The target was a CdiI immunity protein domain-containing protein from Alphaproteobacteria. Its site was a surface of helices and adjoining loops, rich in acidic residues, with arginines and hydrophobic side chains among them. The binder was an antibody Fv.

Target sequence: MTDAIAPRLLDQRIRNRFIELFDVLSKGDEAVRDLGWAEYFNYFFDWFPDEGPIQLLSTMTDQETEAAERVLAAMRDACDATPRFMTDDDLISTGWPQRILPIAKQAADIFLRRGRFDEDVVESESS

Starting heavy and light chains: VH: QVQLQESGPGLVKPSQTLSLTCSFSGFSLSTFGVGVGWIRQPSGKGLEWLAYILYNDKTRYNPSLKSRLTISKDTSKNQVSLKITSVTAADTAVYFCARLLAGDFDYWGQGTLVTVSS VL: DIQMTQSTSSLSASVGDRVTITCRASQRILKYLAWYQQKPGKAVKLLIYYATKLQSGVPSRFSGSGSGTDYTLTISSLQQEDFATYFCQQSGSSPLTFGQGTKLEIK

Here is the predicted structure of the unmutated complex.
Amino acid sequence: MTDAIAPRLLDQRIRNRFIELFDVLSKGDEAVRDLGWAEYFNYFFDWFPDEGPIQLLSTMTDQETEAAERVLAAMRDACDATPRFMTDDDLISTGWPQRILPIAKQAADIFLRRGRFDEDVVESESS
Amino acid sequence: QVQLQESGPGLVKPSQTLSLTCSFSGFSLSTFGVGVGWIRQPSGKGLEWLAYILYNDKTRYNPSLKSRLTISKDTSKNQVSLKITSVTAADTAVYFCARLLAGDFDYWGQGTLVTVSS
Amino acid sequence: DIQMTQSTSSLSASVGDRVTITCRASQRILKYLAWYQQKPGKAVKLLIYYATKLQSGVPSRFSGSGSGTDYTLTISSLQQEDFATYFCQQSGSSPLTFGQGTKLEIK
């Protein structure tokens, strides 16, 4: 049996939001120019942990979790390798947004194989 | 059912501290990815974001008000509180709390009117 | 701060009409844009997030489009229950900011 219906439905919505976040990071330097250097990191780390592994969601496969972990590792490396105060151009000059781009794109592509989940109807357990 | 409800004093005198509580059900603020935020709407005006607090205790404040704002949570009681110090007539508004999911407020309370008047 | 401008403050239309409401951001926001519906005495309702994604429970006559700085909400066949004020909101940069609203009135 799946867990309680309400937590599963929330996990389905969170999955869909992760797809959107990875799509944004797949824009590389464009994302930094449009969001700013601080928001480029802050919106990601509002969702993903500063330390330790991603909390498993009932809606994610092992392959999807591994892809998300690769994005998280790259984002942590970028954050650790850059100063606490910088400009958008400083971040872009490091090359990190363009290095993260293909990693985020791969994660988005992996998630999109199963696509978005319904936000109104609990989908049956499968994994 | 996700539900949120604001409670507040209704009337506050200038220079006092405004305290608001958001009580919610149908979700836990300990759940990964979830936050709760506060938005206000002065009469006949638009919406203004004030603050949010996330499941992992991270907080964000509107910079224009951040010196006056404090957001906190009590996860065991399913409550989020907002304090606004040194209020003036400009703080008169309907105050909403809402569940935050990736920058979007997907469920809102009905709002509570707070009037700042002497 | 990113200003969100809804160029039309009030719009009149008839049941069955196709209605378009526009929102312009003062800088690019990478589709981090949501649309909300507000009716007097009712909780605010999320309609669209990430510029184009339909929130759960929202009728399919609502759709969103746009990129960069220019975004639109479309109601394909207006219903009597759709009269309300519609707000856009960006979450691409702090602080989170809202458009001033567009009031949709049914003729």

All structures and outcomes were computed, not measured, so every effect on binding is a prediction. Numbering is sequential along each chain. Binder residues are marked heavy or light, and all others belong to the target.

## Round 1: heavy N56A

Heavy Asn56, in CDR-H2, only brushed target Phe45 and Asp46. With alanine in its place, the design ranked about level with the start. Alanine made no lasting contact, suggesting that the amide had contributed little, and the mutation was not kept.

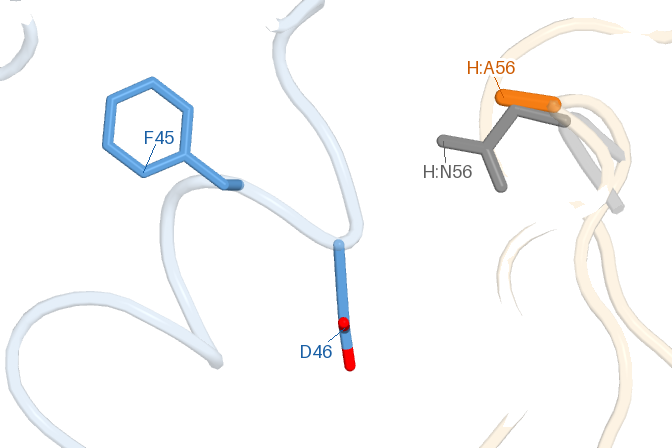
Heavy N56A beside target Phe45 and Asp46, with the old side chain gray, the new one orange and target residues blue. Each close-up shows one of several predicted models, with close polar atoms joined by dashes; the description keeps to bonds found in a majority of the models.

## Round 2: heavy R60H + heavy L101M + light Y50H

Heavy Arg60 formed a salt bridge with target Asp46, and heavy Leu101 lay against Leu10, Arg17 and Trp47. Light Tyr50 touched Glu20 and Val24 and hydrogen-bonded to Asp23. The variant ranked far lower than the start. It could not be placed reliably on the target, so no new contacts could be read. A shorter, mostly neutral histidine would probably forfeit the salt bridge, but any of the mutations could have contributed.

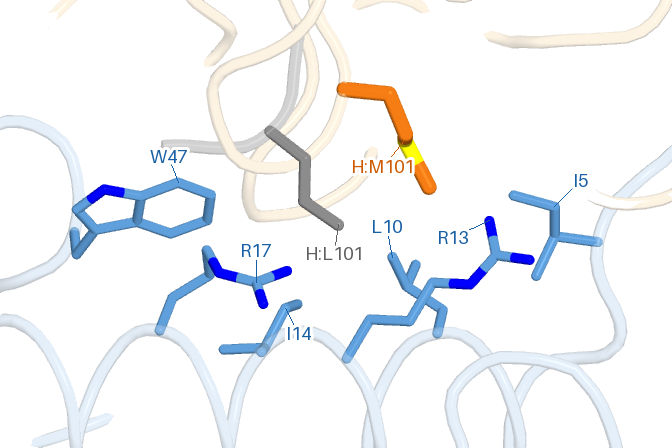
Heavy L101M among target Leu10, Arg13, Ile14, Arg17 and Trp47.

## Round 3: heavy Y107R + light Y49P

Heavy Tyr107 hydrogen-bonded to target Arg13. Light Tyr49, in the framework, rested against Arg17, Glu20 and Glu119, with hydrogen bonds to Arg116 and Glu119. Replacing both tyrosines lowered the ranking, and the start remained the current lead. The modelled pose was uncertain. Arginine may have been repelled by Arg13, while proline could reproduce neither the ring's reach nor its hydroxyl.

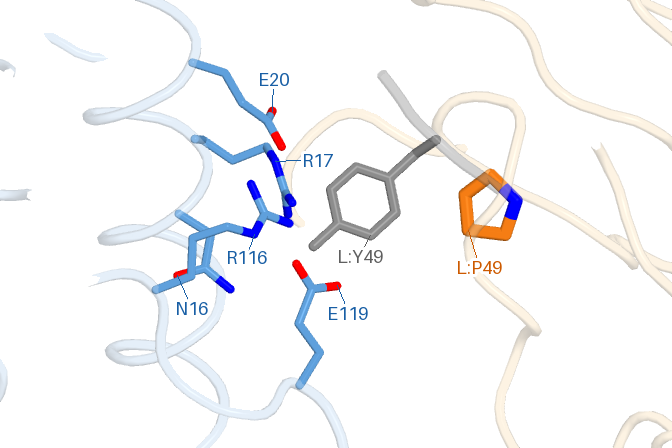
Light Y49P with target Asn16, Arg17, Glu20, Arg116 and Glu119.

## Round 4: heavy A102L

Heavy Ala102, in CDR-H3, touched target Arg17 and Trp47. The leucine variant ranked higher and became the current lead. Leucine kept those partners and also reached Phe18, probably filling hydrophobic space that a methyl group had left open.

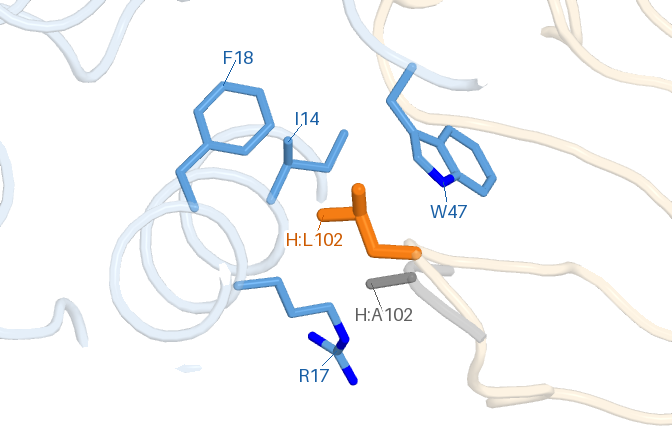
Heavy A102L with target Ile14, Arg17, Phe18 and Trp47.

## Round 5: heavy L100F

Heavy Leu100, in the same loop, leaned on target Trp47. Phenylalanine left the ranking essentially unchanged and was not adopted. Its ring met the same tryptophan, so the extra bulk apparently added little.

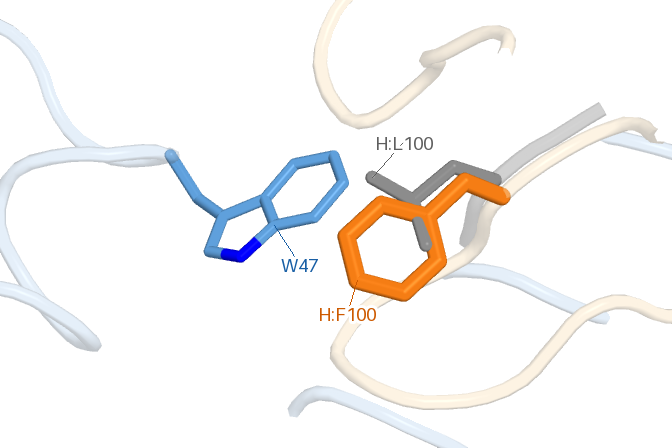
Heavy L100F beside target Trp47.

## Round 6: heavy Y55W

Heavy Tyr55, in CDR-H2, lay against target Trp47 and hydrogen-bonded to its backbone. Tryptophan here ranked lower than the current lead. It touched Asp46 and Trp47 without making that bond, and neighboring contacts lapsed, including that of heavy Leu102 with Phe18. The tyrosine probably offered a well-placed hydroxyl on a ring of suitable size.

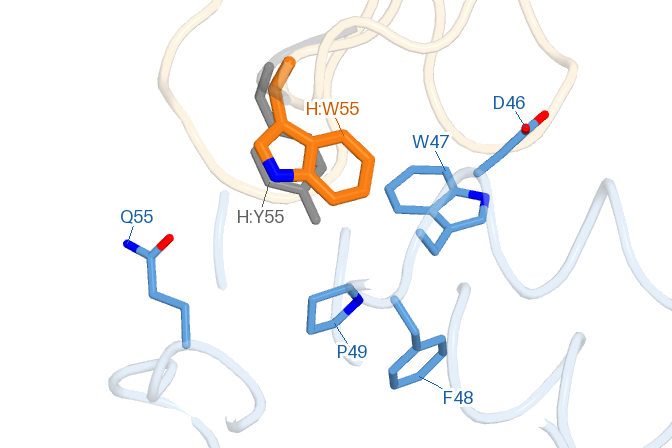
Heavy Y55W with target Asp46, Trp47, Phe48, Pro49 and Gln55.

## Round 7: heavy N56D + heavy T59K

In the current lead, heavy Asn56 hydrogen-bonded to the backbone of target Asp46, while heavy Thr59 had no stable partner. The pair ranked lower. Neither new side chain engaged the target consistently. Since alanine had earlier been tolerated at heavy position 56, a negative charge near Asp46 seems a likelier cause than loss of the amide, although the lysine's effect was not separated.

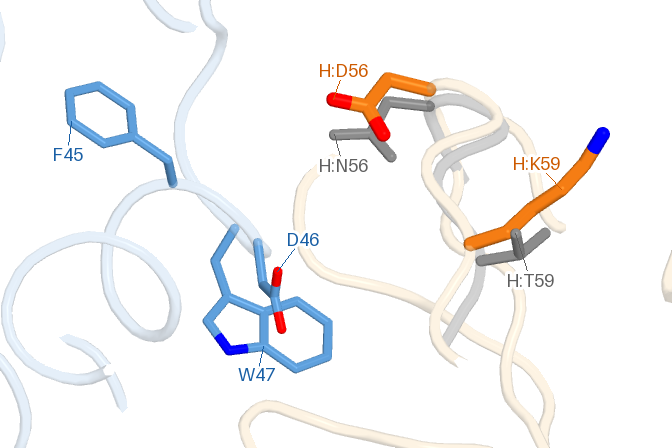
Heavy N56D + heavy T59K near target Phe45, Asp46 and Trp47.

## Round 8: light L30V + light G92S

Light Leu30, in CDR-L1, covered target Glu30, Ala31, Asp34 and Leu35, and light Gly92, in CDR-L3, grazed Leu35 and Glu39. The result was roughly a tie, leaving the current lead in place. Valine met Val24, Asp34 and Leu35, while serine stayed as peripheral as glycine. These modest changes in size seemed to be accommodated.

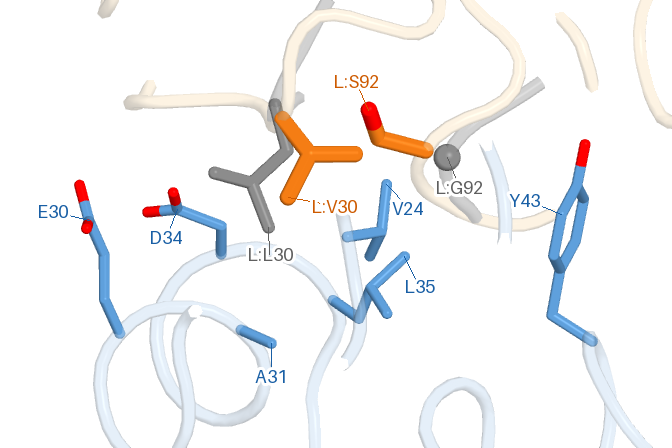
Light L30V + light G92S with target Val24, Glu30, Ala31, Asp34, Leu35 and Tyr43.

## Round 9: heavy G35V + heavy L102V

Heavy Gly35 scarcely reached target Trp47, whereas heavy Leu102 contacted Arg17, Phe18 and Trp47. With valine at both positions, the design ranked far lower. Heavy Val35 pressed against Trp47, and heavy Val102 exchanged Phe18 for Tyr43, adding a backbone hydrogen bond. Heavy Leu54 and heavy Asn56 lost contacts too. Crowding around Trp47, the shorter reach of heavy Val102, or both may have been responsible.

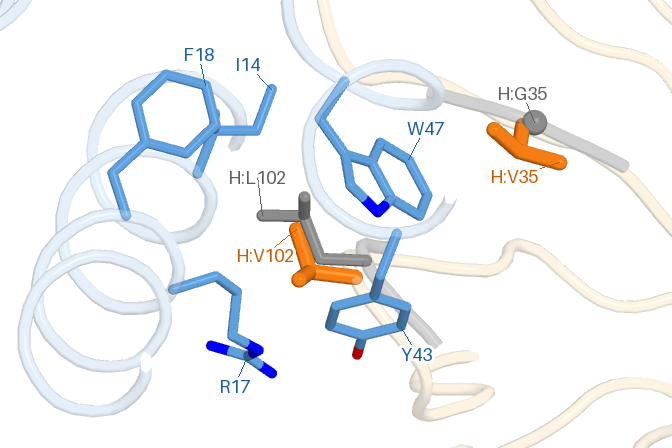
Heavy G35V + heavy L102V with target Ile14, Arg17, Phe18, Tyr43 and Trp47.

## Round 10: heavy G103F + light Y32F

Heavy Gly103, in CDR-H3, made only glancing contact with target Trp47, and light Tyr32 lay on Val24, Leu35 and Tyr43. This combination ranked higher, and both mutations were carried forward. Heavy Phe103 reached Leu21 and Tyr43, while light Phe32 retained Val24 and Leu35. Covering more nonpolar surface with the added ring plausibly helped, though removing the tyrosine hydroxyl may also have mattered.

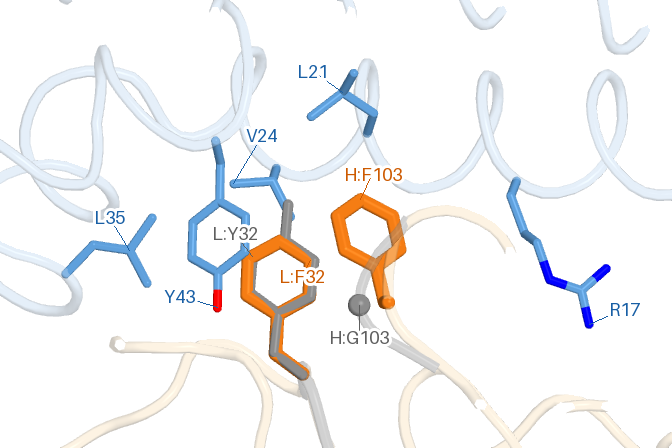
Heavy G103F + light Y32F with target Arg17, Leu21, Val24, Leu35 and Tyr43.

## Round 11: heavy F32Y + heavy R60H + light G92Y

Heavy Phe32, in CDR-H1, occupied a patch formed by target Phe18, Phe48, Ile54, Gln55 and Leu57. Heavy Arg60 paired with Asp46, and the backbone of light Gly92 now hydrogen-bonded to Tyr43. The variant ranked far lower than the current lead.

The binder shifted on the target. Heavy Tyr32 bonded to the Trp47 backbone but left Phe48, Ile54 and Leu57. Heavy His60 replaced the salt bridge with a hydrogen bond, and light Tyr92 met Val24, Asp34 and Leu35 instead of Tyr43. The new contacts apparently did not compensate for those lost, but no single mutation could be blamed.

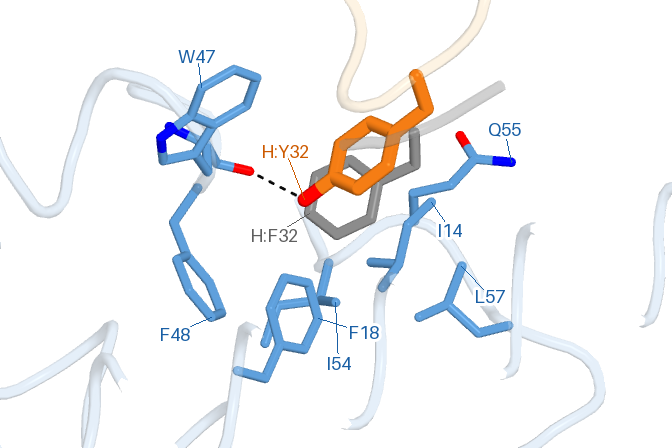
Heavy F32Y with target Ile14, Phe18, Trp47, Phe48, Ile54, Gln55 and Leu57.

## Round 12: heavy F32R

Heavy Phe32, seated in that same patch, was changed alone. Arginine ranked lower. It lay against target Trp47 and hydrogen-bonded to the Gln55 backbone, abandoning Phe18, Phe48, Ile54 and Leu57. A charged group was probably a poor match for this largely nonpolar surface.

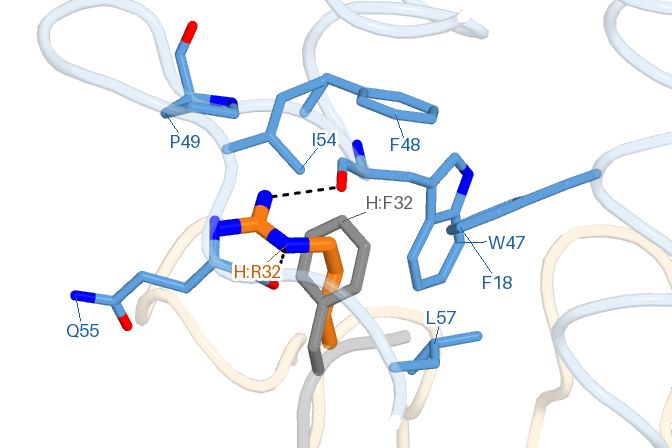
Heavy F32R with target Phe18, Trp47, Phe48, Ile54, Gln55 and Leu57.

## Round 13: light Y50D + light G92L

Light Tyr50, in CDR-L2, covered target Glu20 and Val24 and hydrogen-bonded to Asp23, while light Gly92 made its backbone bond to Tyr43. Together the mutations gave a lower ranking. Light Asp50 placed a negative charge beside Glu20, and light Leu92 touched Asp34 and Leu35 without the Tyr43 bond. Repulsion and the missing hydrogen bonds were both plausible causes.

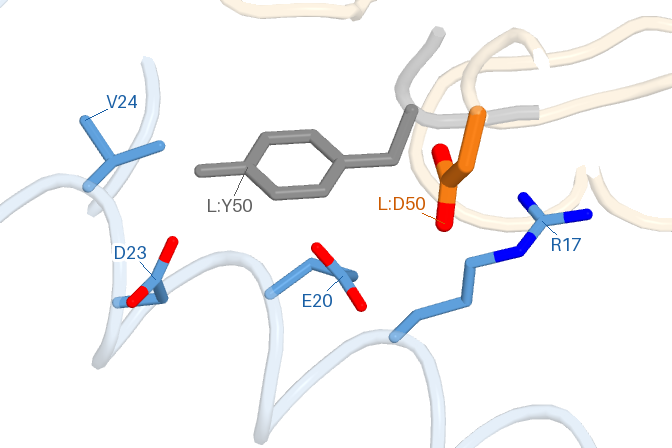
Light Y50D with target Arg17, Glu20, Asp23 and Val24.

## Round 14: heavy F32L

Leucine replaced the heavy Phe32 ring that spanned target Phe18, Phe48, Ile54, Gln55 and Leu57. The design ranked on a par with the current lead, which was retained. Leucine still reached Phe18, Gln55 and Leu57. Set beside the arginine result, this suggested that hydrophobic character mattered more here than aromaticity.

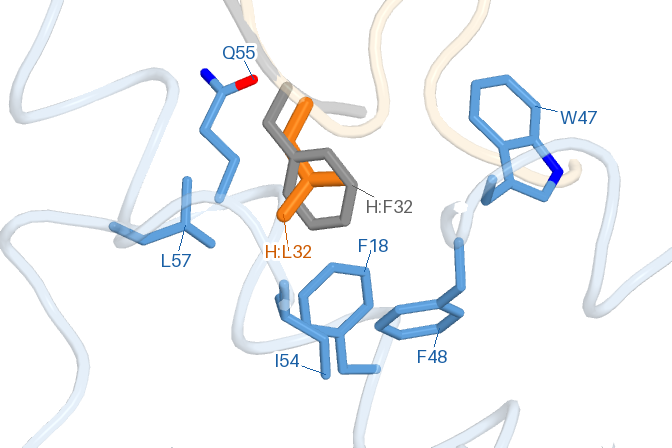
Heavy F32L with target Phe18, Phe48, Ile54, Gln55 and Leu57.

## Round 15: heavy G33F + light K31R + light S91Q

Heavy Gly33 skimmed target Ile14 and Trp47, light Lys31 had no persistent contact, and the backbone of light Ser91 hydrogen-bonded to Tyr43. The variant ranked higher and took over as the current lead.

Heavy Phe33 settled among Ile14, Phe18, Trp47, Phe48, Ile54, Gln55 and Leu57, taking much of the patch from heavy Phe32. Light Arg31 lay near the like-charged Lys27, and light Gln91 hardly touched Tyr43, which now bonded to the backbone of heavy Leu102. Fuller occupation of the hydrophobic patch is a reasonable explanation, but none of these mutations was tested alone.

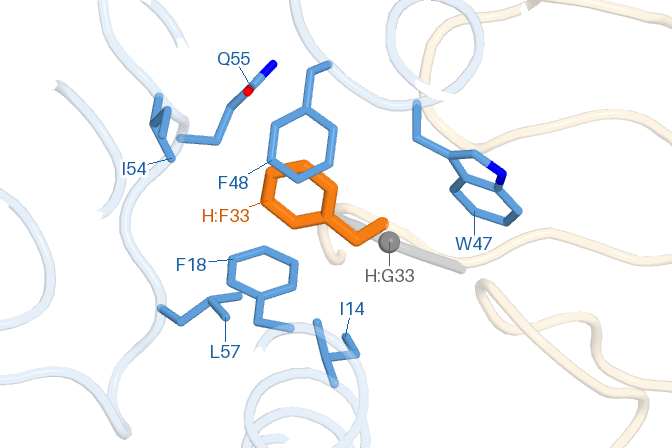
Heavy G33F with target Ile14, Phe18, Trp47, Phe48, Ile54, Gln55 and Leu57.

## The final design and the target's preferences

The best design carried heavy G33F + A102L + G103F and light K31R + Y32F + S91Q. It ranked far higher than the start, with a confidently predicted interface.

Final heavy and light chains: VH: QVQLQESGPGLVKPSQTLSLTCSFSGFSLSTFFVGVGWIRQPSGKGLEWLAYILYNDKTRYNPSLKSRLTISKDTSKNQVSLKITSVTAADTAVYFCARLLLFDFDYWGQGTLVTVSS VL: DIQMTQSTSSLSASVGDRVTITCRASQRILRFLAWYQQKPGKAVKLLIYYATKLQSGVPSRFSGSGSGTDYTLTISSLQQEDFATYFCQQQGSSPLTFGQGTKLEIK

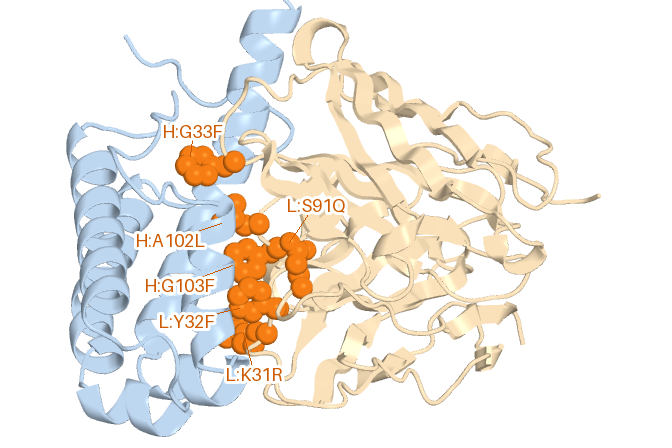
The final complex, with the target pale blue, the binder pale orange and side chains that differ from the start as orange spheres.

The predictions favored large hydrophobic side chains where small ones had left nonpolar target surface within reach. The clearest case was heavy Leu102 against target Phe18 and Trp47. Heavy Phe33, in the patch around Phe48 and Ile54, and heavy Phe103, against Leu21 and Val24, fit the same pattern, though each arrived with other mutations. Light Leu30 and light Phe32 extended the nonpolar cover to Leu35.

Around this core, the favored designs kept complementary polar groups: heavy Arg60 opposite target Asp46, heavy Asp104 opposite Arg17, and heavy Asp106 opposite Arg13. They also kept hydrogen-bonding tyrosines at heavy positions 55 and 107 and light positions 49 and 50.

The predictions disfavored arginine at heavy position 32 and tryptophan at heavy position 55. Combined mutations argued, less directly, against acidic side chains near target Glu20 or Asp46, and against added bulk at heavy position 35 or large residues at light position 92. Extra size appeared useful where it reached further hydrophobic surface while leaving the salt bridges and these tyrosine hydrogen bonds intact.